The starting design is a nanobody of 122 residues that sits with all three CDR loops against its target, an Apple domain-containing protein from Gammaproteobacteria. Every structure and every verdict on binding here is a computed prediction, and none has been checked by experiment.

Target sequence: MFKLNSLIALFAFSIFAVEADTLNFEMKEDISLSGKIATVKTSSKYKSVAGCAALCESKNSCAAFVLNTKAGSCSILKTVTKESTKKGSTSGIKS

Starting nanobody: QVQLVESGGGLVQAGGSLRLSCAASGSITSLSNMGWYRQAPGKQRELVAVITSLGYGIYADSVEGRSTISSDNAKNTVYLQLSSLKPEDTAVYYCNAEDDDDDDDDDADLYWGQGTQVTVSS

Structure prediction before any mutation:
Amino acid sequence: MFKLNSLIALFAFSIFAVEADTLNFEMKEDISLSGKIATVKTSSKYKSVAGCAALCESKNSCAAFVLNTKAGSCSILKTVTKESTKKGSTSGIKS
Amino acid sequence: QVQLVESGGGLVQAGGSLRLSCAASGSITSLSNMGWYRQAPGKQRELVAVITSLGYGIYADSVEGRSTISSDNAKNTVYLQLSSLKPEDTAVYYCNAEDDDDDDDDDADLYWGQGTQVTVSS
Repeated sequence: MFKLNSLIALFAFSIFAVEADTLNFEMKEDISLSGKIATVKTSSKYKSVAGCAALCESKNSCAAFVLNTKAGSCSILKTVTKESTKKGSTSGIKS
Repeated sequence: QVQLVESGGGLVQAGGSLRLSCAASGSITSLSNMGWYRQAPGKQRELVAVITSLGYGIYADSVEGRSTISSDNAKNTVYLQLSSLKPEDTAVYYCNAEDDDDDDDDDADLYWGQGTQVTVSS
């Protein structure tokens, strides 16, 4: 009876920490964005949703980001002109 | 320290093709991507293409379908094939490389070549 309570506490902590990184974005799973690309980063710091989102937040000119996990890239966009379905990409449009 | 040397620019007629090369030398083992930007007179520099360390090309909308980025890792060289060239493609083309060594110094993680001129006549 008591073994279930311990697992719930561990999962709750993990979920809370992850969501803080994308608060300022409309998040879109399996979507890529077209628009004017300012830069593409591929270093390990930016190959995660949290890292790519943080990079976009750090730049006033960033309107959106695209994390492409197949390419291993974080694209920072100045404008968004089109959305398209792309498996393995996670996008965030700045709110 | 990384040095990037571009070549292959020149004068070409509209509808023609060019192949740009960028050779990297120096402390290149930590580079995570290489790519191409261009700047036309009176305009801001814009991304053309990037090749990732996994071999994927990412292209600006303006050149997608008319350009191919590729690499020869044995020669530490990245190529940009431009085809169906238009007068609006006239610019100085700059090679760029990103260092994967990501510490305090974000702007120093970027290396730039001196540029190669591409001129497309009508």

Residues are numbered sequentially along each chain, not by an antibody scheme. The interface centers on a target strand carrying V40 and K41 and the loop that follows it. In CDR1, S32 and N33 hydrogen-bond to target T42. In CDR2, V50 and I58 cover target V40, T52 bridges target T42 and A71, and Y56 lies against target K70 and A71. In CDR3, E98 forms a salt bridge with target K41 and hydrogen-bonds to target T42, while D100 meets target S43 and S44.

All edits are to the nanobody. Each mutant is built on and compared with the baseline, the best design so far.

What does L54->F + Y56->W + D100->Y do?

Result: The mutant is a poorer predicted binder. In CDR2, F54 loses the faint contact L54 had, while W56 meets target K70 and A71 as the tyrosine did. In CDR3, Y100 only grazes the target, giving up the aspartate's hold on target S43 and hydrogen bond to the target S44 backbone. Framework Y37 gains hydrogen bonds, but S32 and T52 loosen around target T42. The larger rings seem to add little, though no single edit can be blamed.

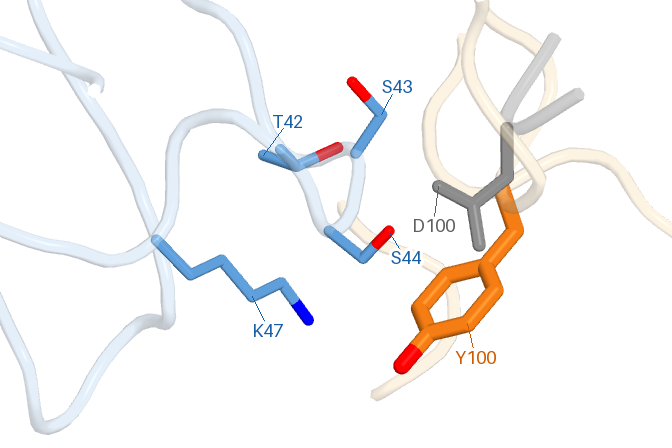
D100->Y beside target T42, S43, S44 and K47, with the old side chain in gray, the new one in orange and target residues in blue. Each close-up shows one of several predicted models, with close polar atoms joined by dashes; the description keeps to bonds found in a majority of the models.

How does T52->S + D99->L fare?

Result: This is a far poorer predicted binder, with no reliable placement on the target. Serine keeps the hydroxyl of T52 but lacks its methyl group, which may have helped fill the space between target T42 and A71. D99 only brushed target S43, yet leucine there removes a charge and could alter CDR3. Either edit may be responsible.

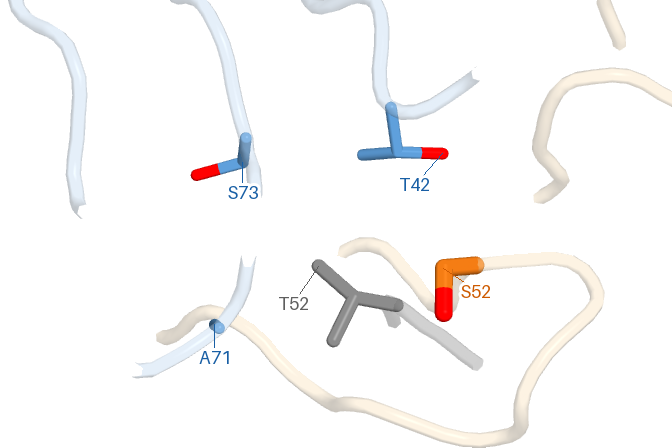
T52->S with target T42, A71 and S73.

What happens with D102->I?

Result: Predicted binding is essentially unchanged. D102 in CDR3 lightly touches target K45, and isoleucine finds no lasting partner. Framework L47 picks up target I37. The aspartate's charge appears to matter little in this pose, and the starting design remains the baseline.

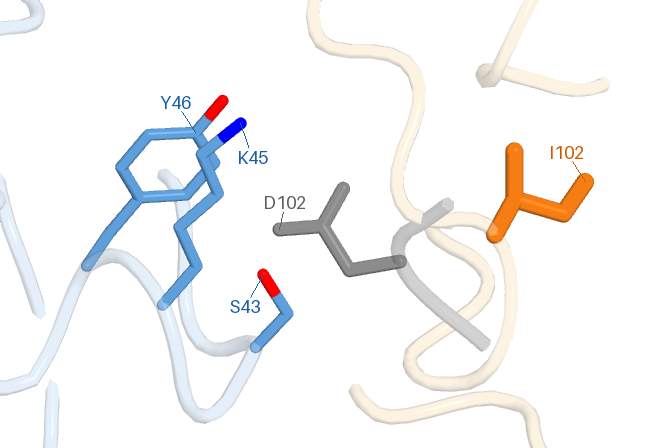
D102->I near target S43, K45 and Y46.

What comes of N33->L + D100->L + D102->Y?

Result: Together they make a poorer predicted binder. L33 trades a hydrogen bond to target T42 for nonpolar contact with target V40 and T42. L100 cannot keep the hydrogen bond to the target S44 backbone, Y102 only skims target S43, and S32 and T52 lose contacts with target T42. Both mutants that replace D100 have done worse, which hints that its polar contact is useful, but neither isolates it.

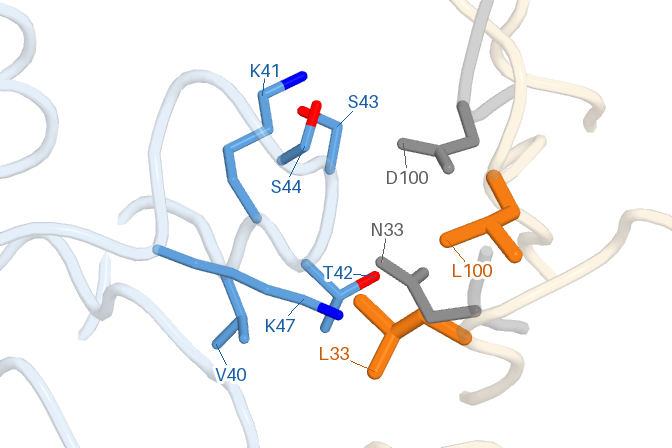
N33->L and D100->L with target V40, K41, T42, S43, S44 and K47.

How does the nanobody respond to V50->I + Y56->M + I58->S?

Result: It becomes a far poorer predicted binder and has no dependable pose. All three edits alter CDR2 contacts. Over target V40, position 50 grows and position 58 becomes small and polar, while position 56 loses the ring that lay against target K70 and A71. Disturbing the hydrophobic cover of target V40 is a plausible cause.

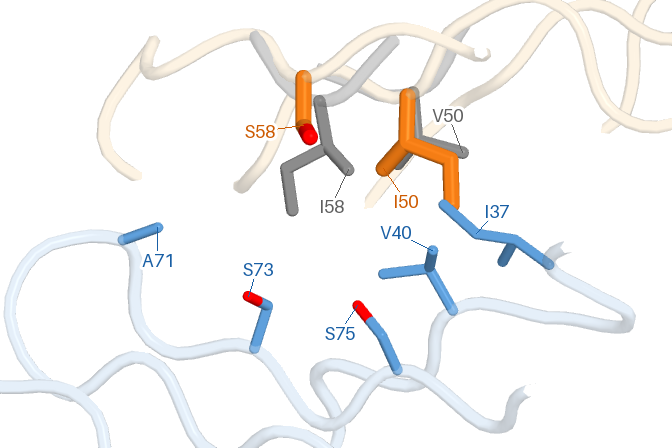
I58->S and V50->I, with the mutant laid onto the earlier design's pose, near target I37, V40, A71, S73 and S75.

What is the effect of Y56->E + L110->E?

Result: The mutant is neither a better nor a poorer predicted binder. E56 keeps contact with target A71 but lets go of target K70. In CDR3, E110 turns a glancing contact with target K41 into a salt bridge. The pose shifts, so that framework Y37 and L47 engage the target while V50 leaves target V40 and T52 leaves target A71. Gains and losses appear to cancel, and the baseline stays.

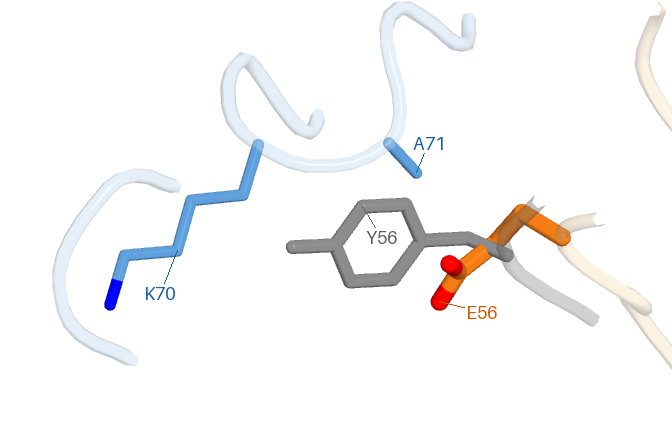
Y56->E beside target K70 and A71.

Where does Y56->W + Y59->V + E98->N lead?

Result: It leads to a poorer predicted binder whose placement is uncertain. Asparagine is shorter than E98 and uncharged, so it cannot form the salt bridge with target K41 and may not reach target T42. That makes it a likely suspect, since W56 kept its contacts in an earlier mutant and Y59 only brushed target I37. The three effects cannot be separated, however.

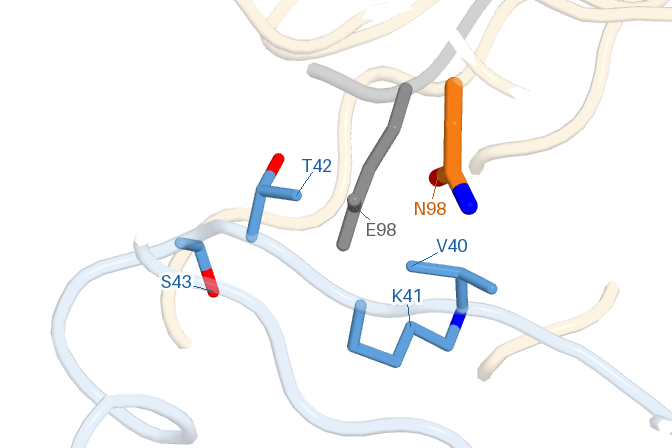
E98->N with target V40, K41, T42 and S43.

What does T52->V do by itself?

Result: Predicted binding stays about level. Valine has the shape of threonine without the hydroxyl, so it still rests against target T42 but loses target A71, including the hydrogen bond to its backbone. Framework Y37 and L47 gain contacts, and E98 bonds to the target S43 backbone. The hydroxyl seems dispensable when the branched shape remains. The baseline keeps T52.

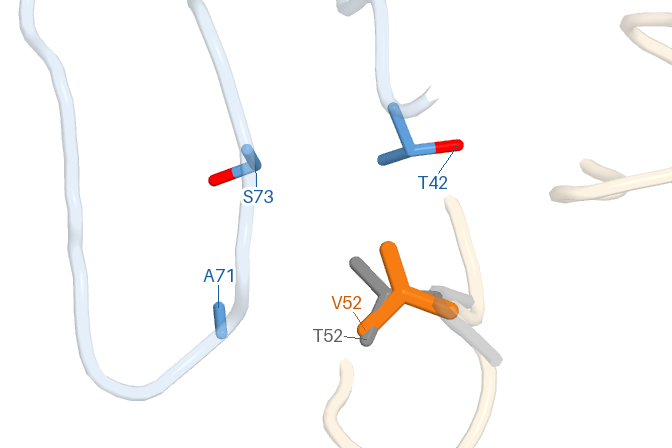
T52->V with target T42, A71 and S73.

And V50->E by itself?

Result: The mutant is a far poorer predicted binder, and no convincing complex forms. V50 sits against target V40, a nonpolar side chain that offers a carboxylate nothing in exchange for the water it would shed. This lone edit is good evidence that the spot does not suit a negative charge.

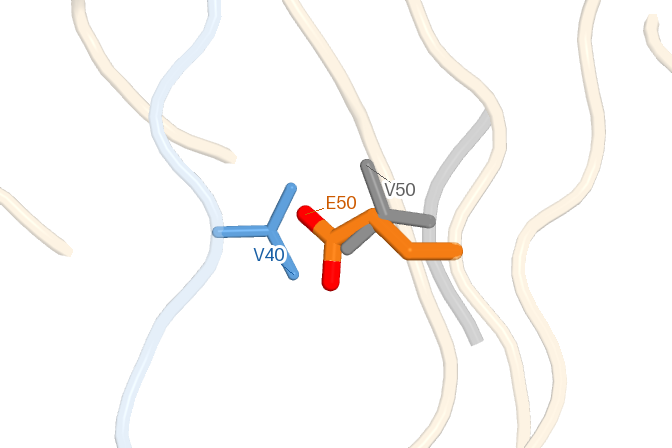
V50->E next to target V40.

How does S32->G + D106->Q + L110->F fare?

Result: This is a better predicted binder. G32 gives up the serine's hydrogen bonds to target T42. Its neighbor N33 rearranges, bonding to the target V40 backbone and using its own backbone to hold target T42. In CDR3, F110 settles against target K41, whose long aliphatic stem can suit a ring, while position 106 stays off the target. E98 gains a bond to the target S43 backbone as D100 loses its bond to target S44. The credit cannot be divided, and all three edits enter the baseline.

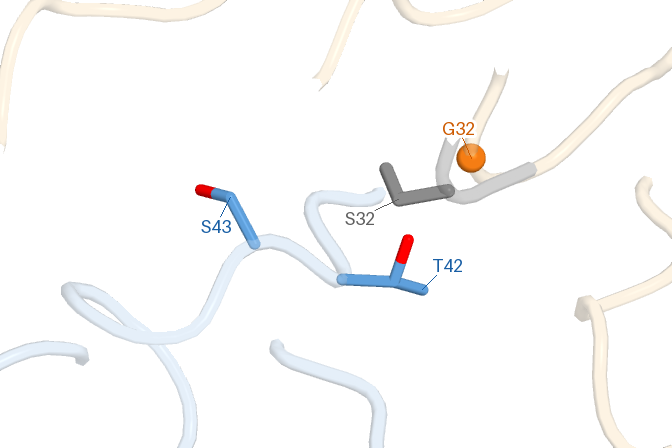
S32->G beside target T42 and S43.

What follows from G32->P + N33->L?

Result: The pair gives a far better predicted binder. P32 touches target T42 as lightly as the glycine did, and L33 replaces the asparagine's hydrogen bonds with hydrophobic contact to target V40. The pose shifts. Framework D61 now meets target S34 and G35, with a backbone-to-backbone hydrogen bond to the latter, while E98 loses its bonds to target T42 and its close fit against target K41.

Proline may stiffen CDR1 and help present the leucine. N33->L also appeared in a poorer mutant, so its value may depend on the accompanying edits. Both edits are carried forward.

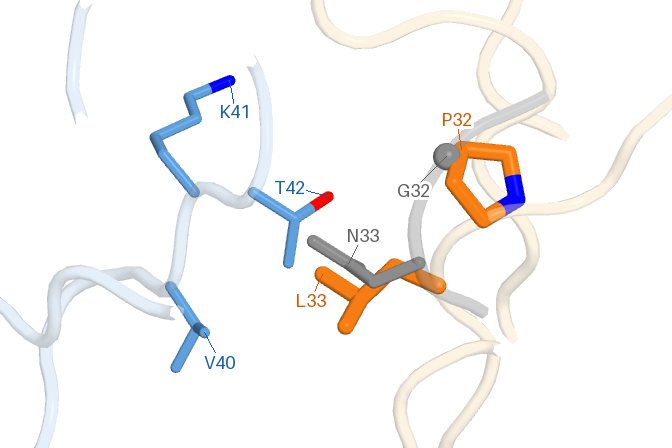
N33->L and G32->P with target V40, K41 and T42.

What does L31->F do?

Result: It makes a better predicted binder and joins the baseline. Neither leucine nor phenylalanine at this CDR1 position holds any steady contact with the target, but L33 now reaches target T42 as well as V40. The ring may act indirectly, by adjusting how the loop sits.

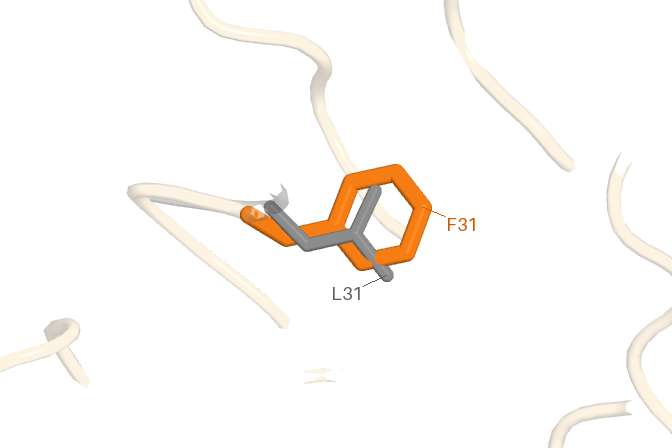
L31->F, with no target residue close enough to be drawn.

What happens with Y59->F?

Result: The predicted binder is about as good as before. This CDR2 residue only grazes target I37 with or without its hydroxyl, so that group seems to contribute little. The baseline keeps Y59.

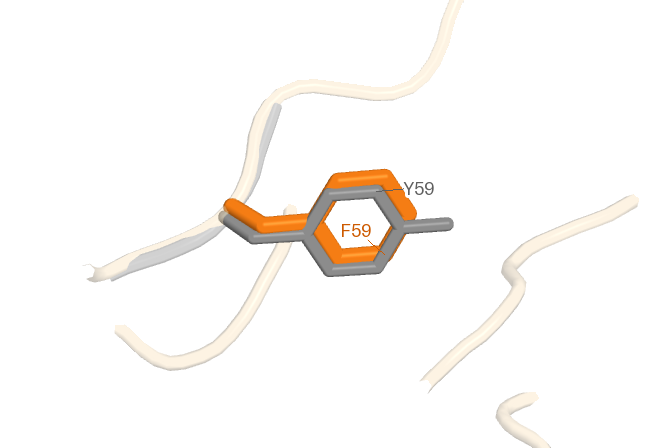
Y59->F, with no target residue near enough to show.

What comes of L54->G + D109->N?

Result: There is no real change in predicted binding. Glycine removes the faint contact of L54 with target K70 and A71, and position 109 in CDR3 stays clear of the target in either form. Both appear peripheral, and neither edit is kept.

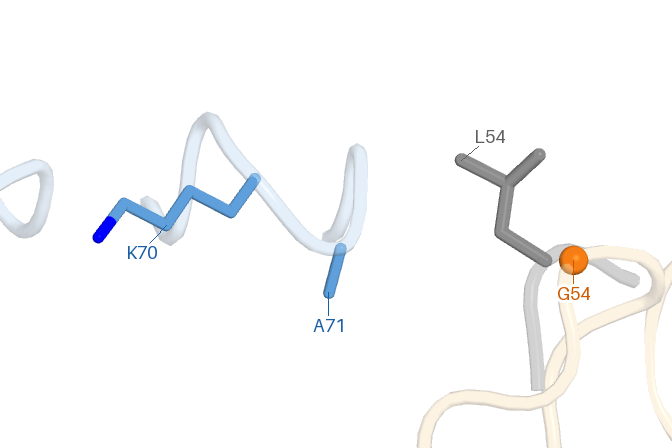
L54->G near target K70 and A71.

How does Y56->E fare alone on this baseline?

Result: The mutant is a comparable predicted binder. Glutamate gives up target K70, keeps target A71, and gains hydrogen bonds to target N68 and S73. Polar contacts apparently make up for the lost ring, and the nearby lysine does not become a salt-bridge partner. Y56 stays.

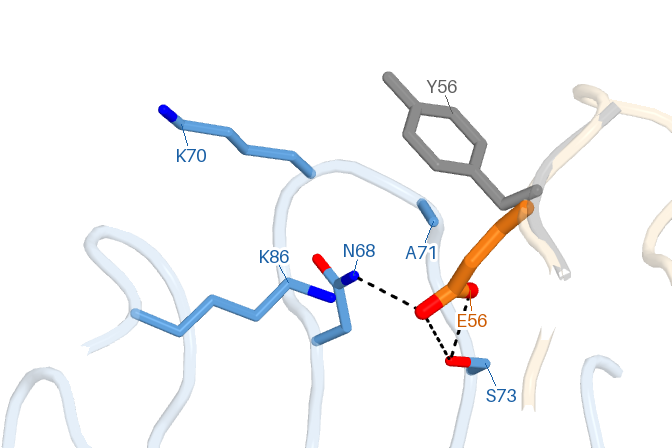
Y56->E with target N68, K70, A71, S73 and K86.

What is the effect of Y59->W + D104->A?

Result: A poorer predicted binder emerges, and the baseline stands. W59 brushes target I37 just as the tyrosine did. In CDR3, A104 keeps a slight contact with target Y46 but loses the one the aspartate made with target K41. These small differences do not explain the drop.

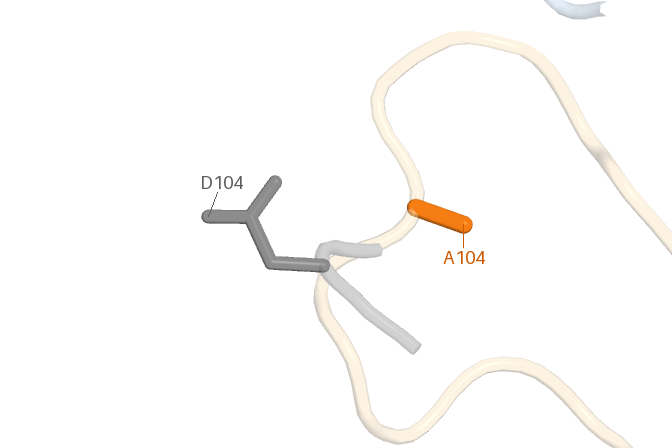
D104->A, with the old binder laid onto the new pose and no target residue close enough to be drawn.

Where does L33->Y + D105->S lead?

Result: This mutant is a far poorer predicted binder and cannot be placed with confidence. L33 fits against target V40 and T42, where a longer, rigid ring with a polar tip may lack room. D105 had no lasting target contact, so the tyrosine is the likelier cause, though an effect on CDR3 is possible.

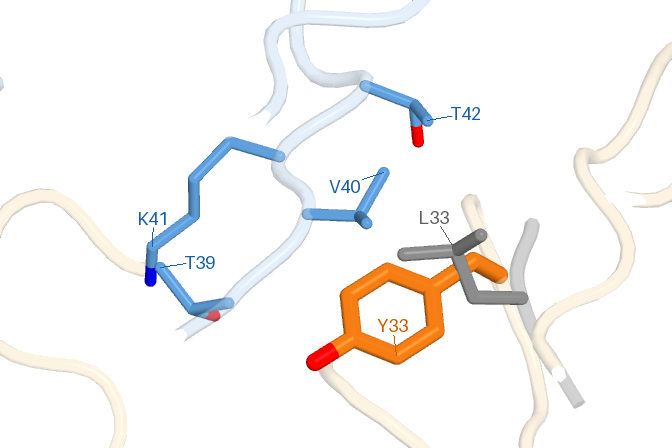
L33->Y with target T39, V40, K41 and T42.

The best design overall is the baseline reached with L31->F. Relative to the start it carries L31->F + S32->P + N33->L + D106->Q + L110->F, and it is a far better predicted binder with a confidently modelled interface.

Final nanobody: QVQLVESGGGLVQAGGSLRLSCAASGSITSFPLMGWYRQAPGKQRELVAVITSLGYGIYADSVEGRSTISSDNAKNTVYLQLSSLKPEDTAVYYCNAEDDDDDDDQDADFYWGQGTQVTVSS

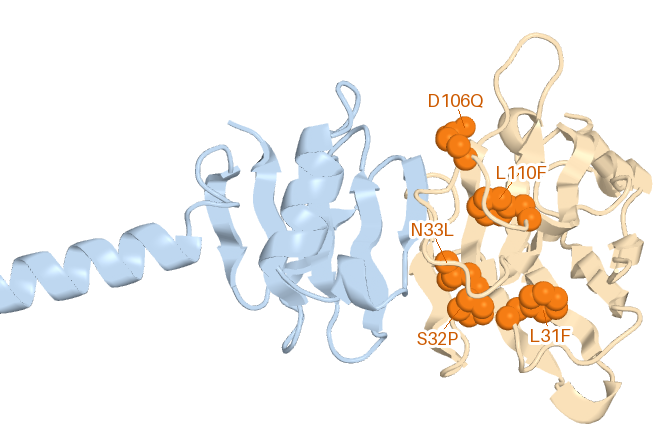
The whole final complex, with the target in pale blue, the nanobody in pale orange and side chains that differ from the start as orange spheres.

The predictions favor a binder that surrounds target V40 with aliphatic side chains, here L33, V50 and I58, with L33 also reaching target T42 and framework L47 covering target I37. Polar contacts flank this patch. E98 pairs with target K41, D102 hydrogen-bonds to target S43, and the framework contributes D61 at target S34, G35 and T81 and E64 at target S34. Position 56, facing target A71, accepts either tyrosine or glutamate. In CDR1, the favored combination is F31 and P32 ahead of L33, probably because it shapes the loop.

The clearest thing to avoid is a negative charge at position 50. With less certainty, because these edits came with others, the predictions also disfavor tyrosine at 33, a small polar residue at 58 and loss of the acid at 98.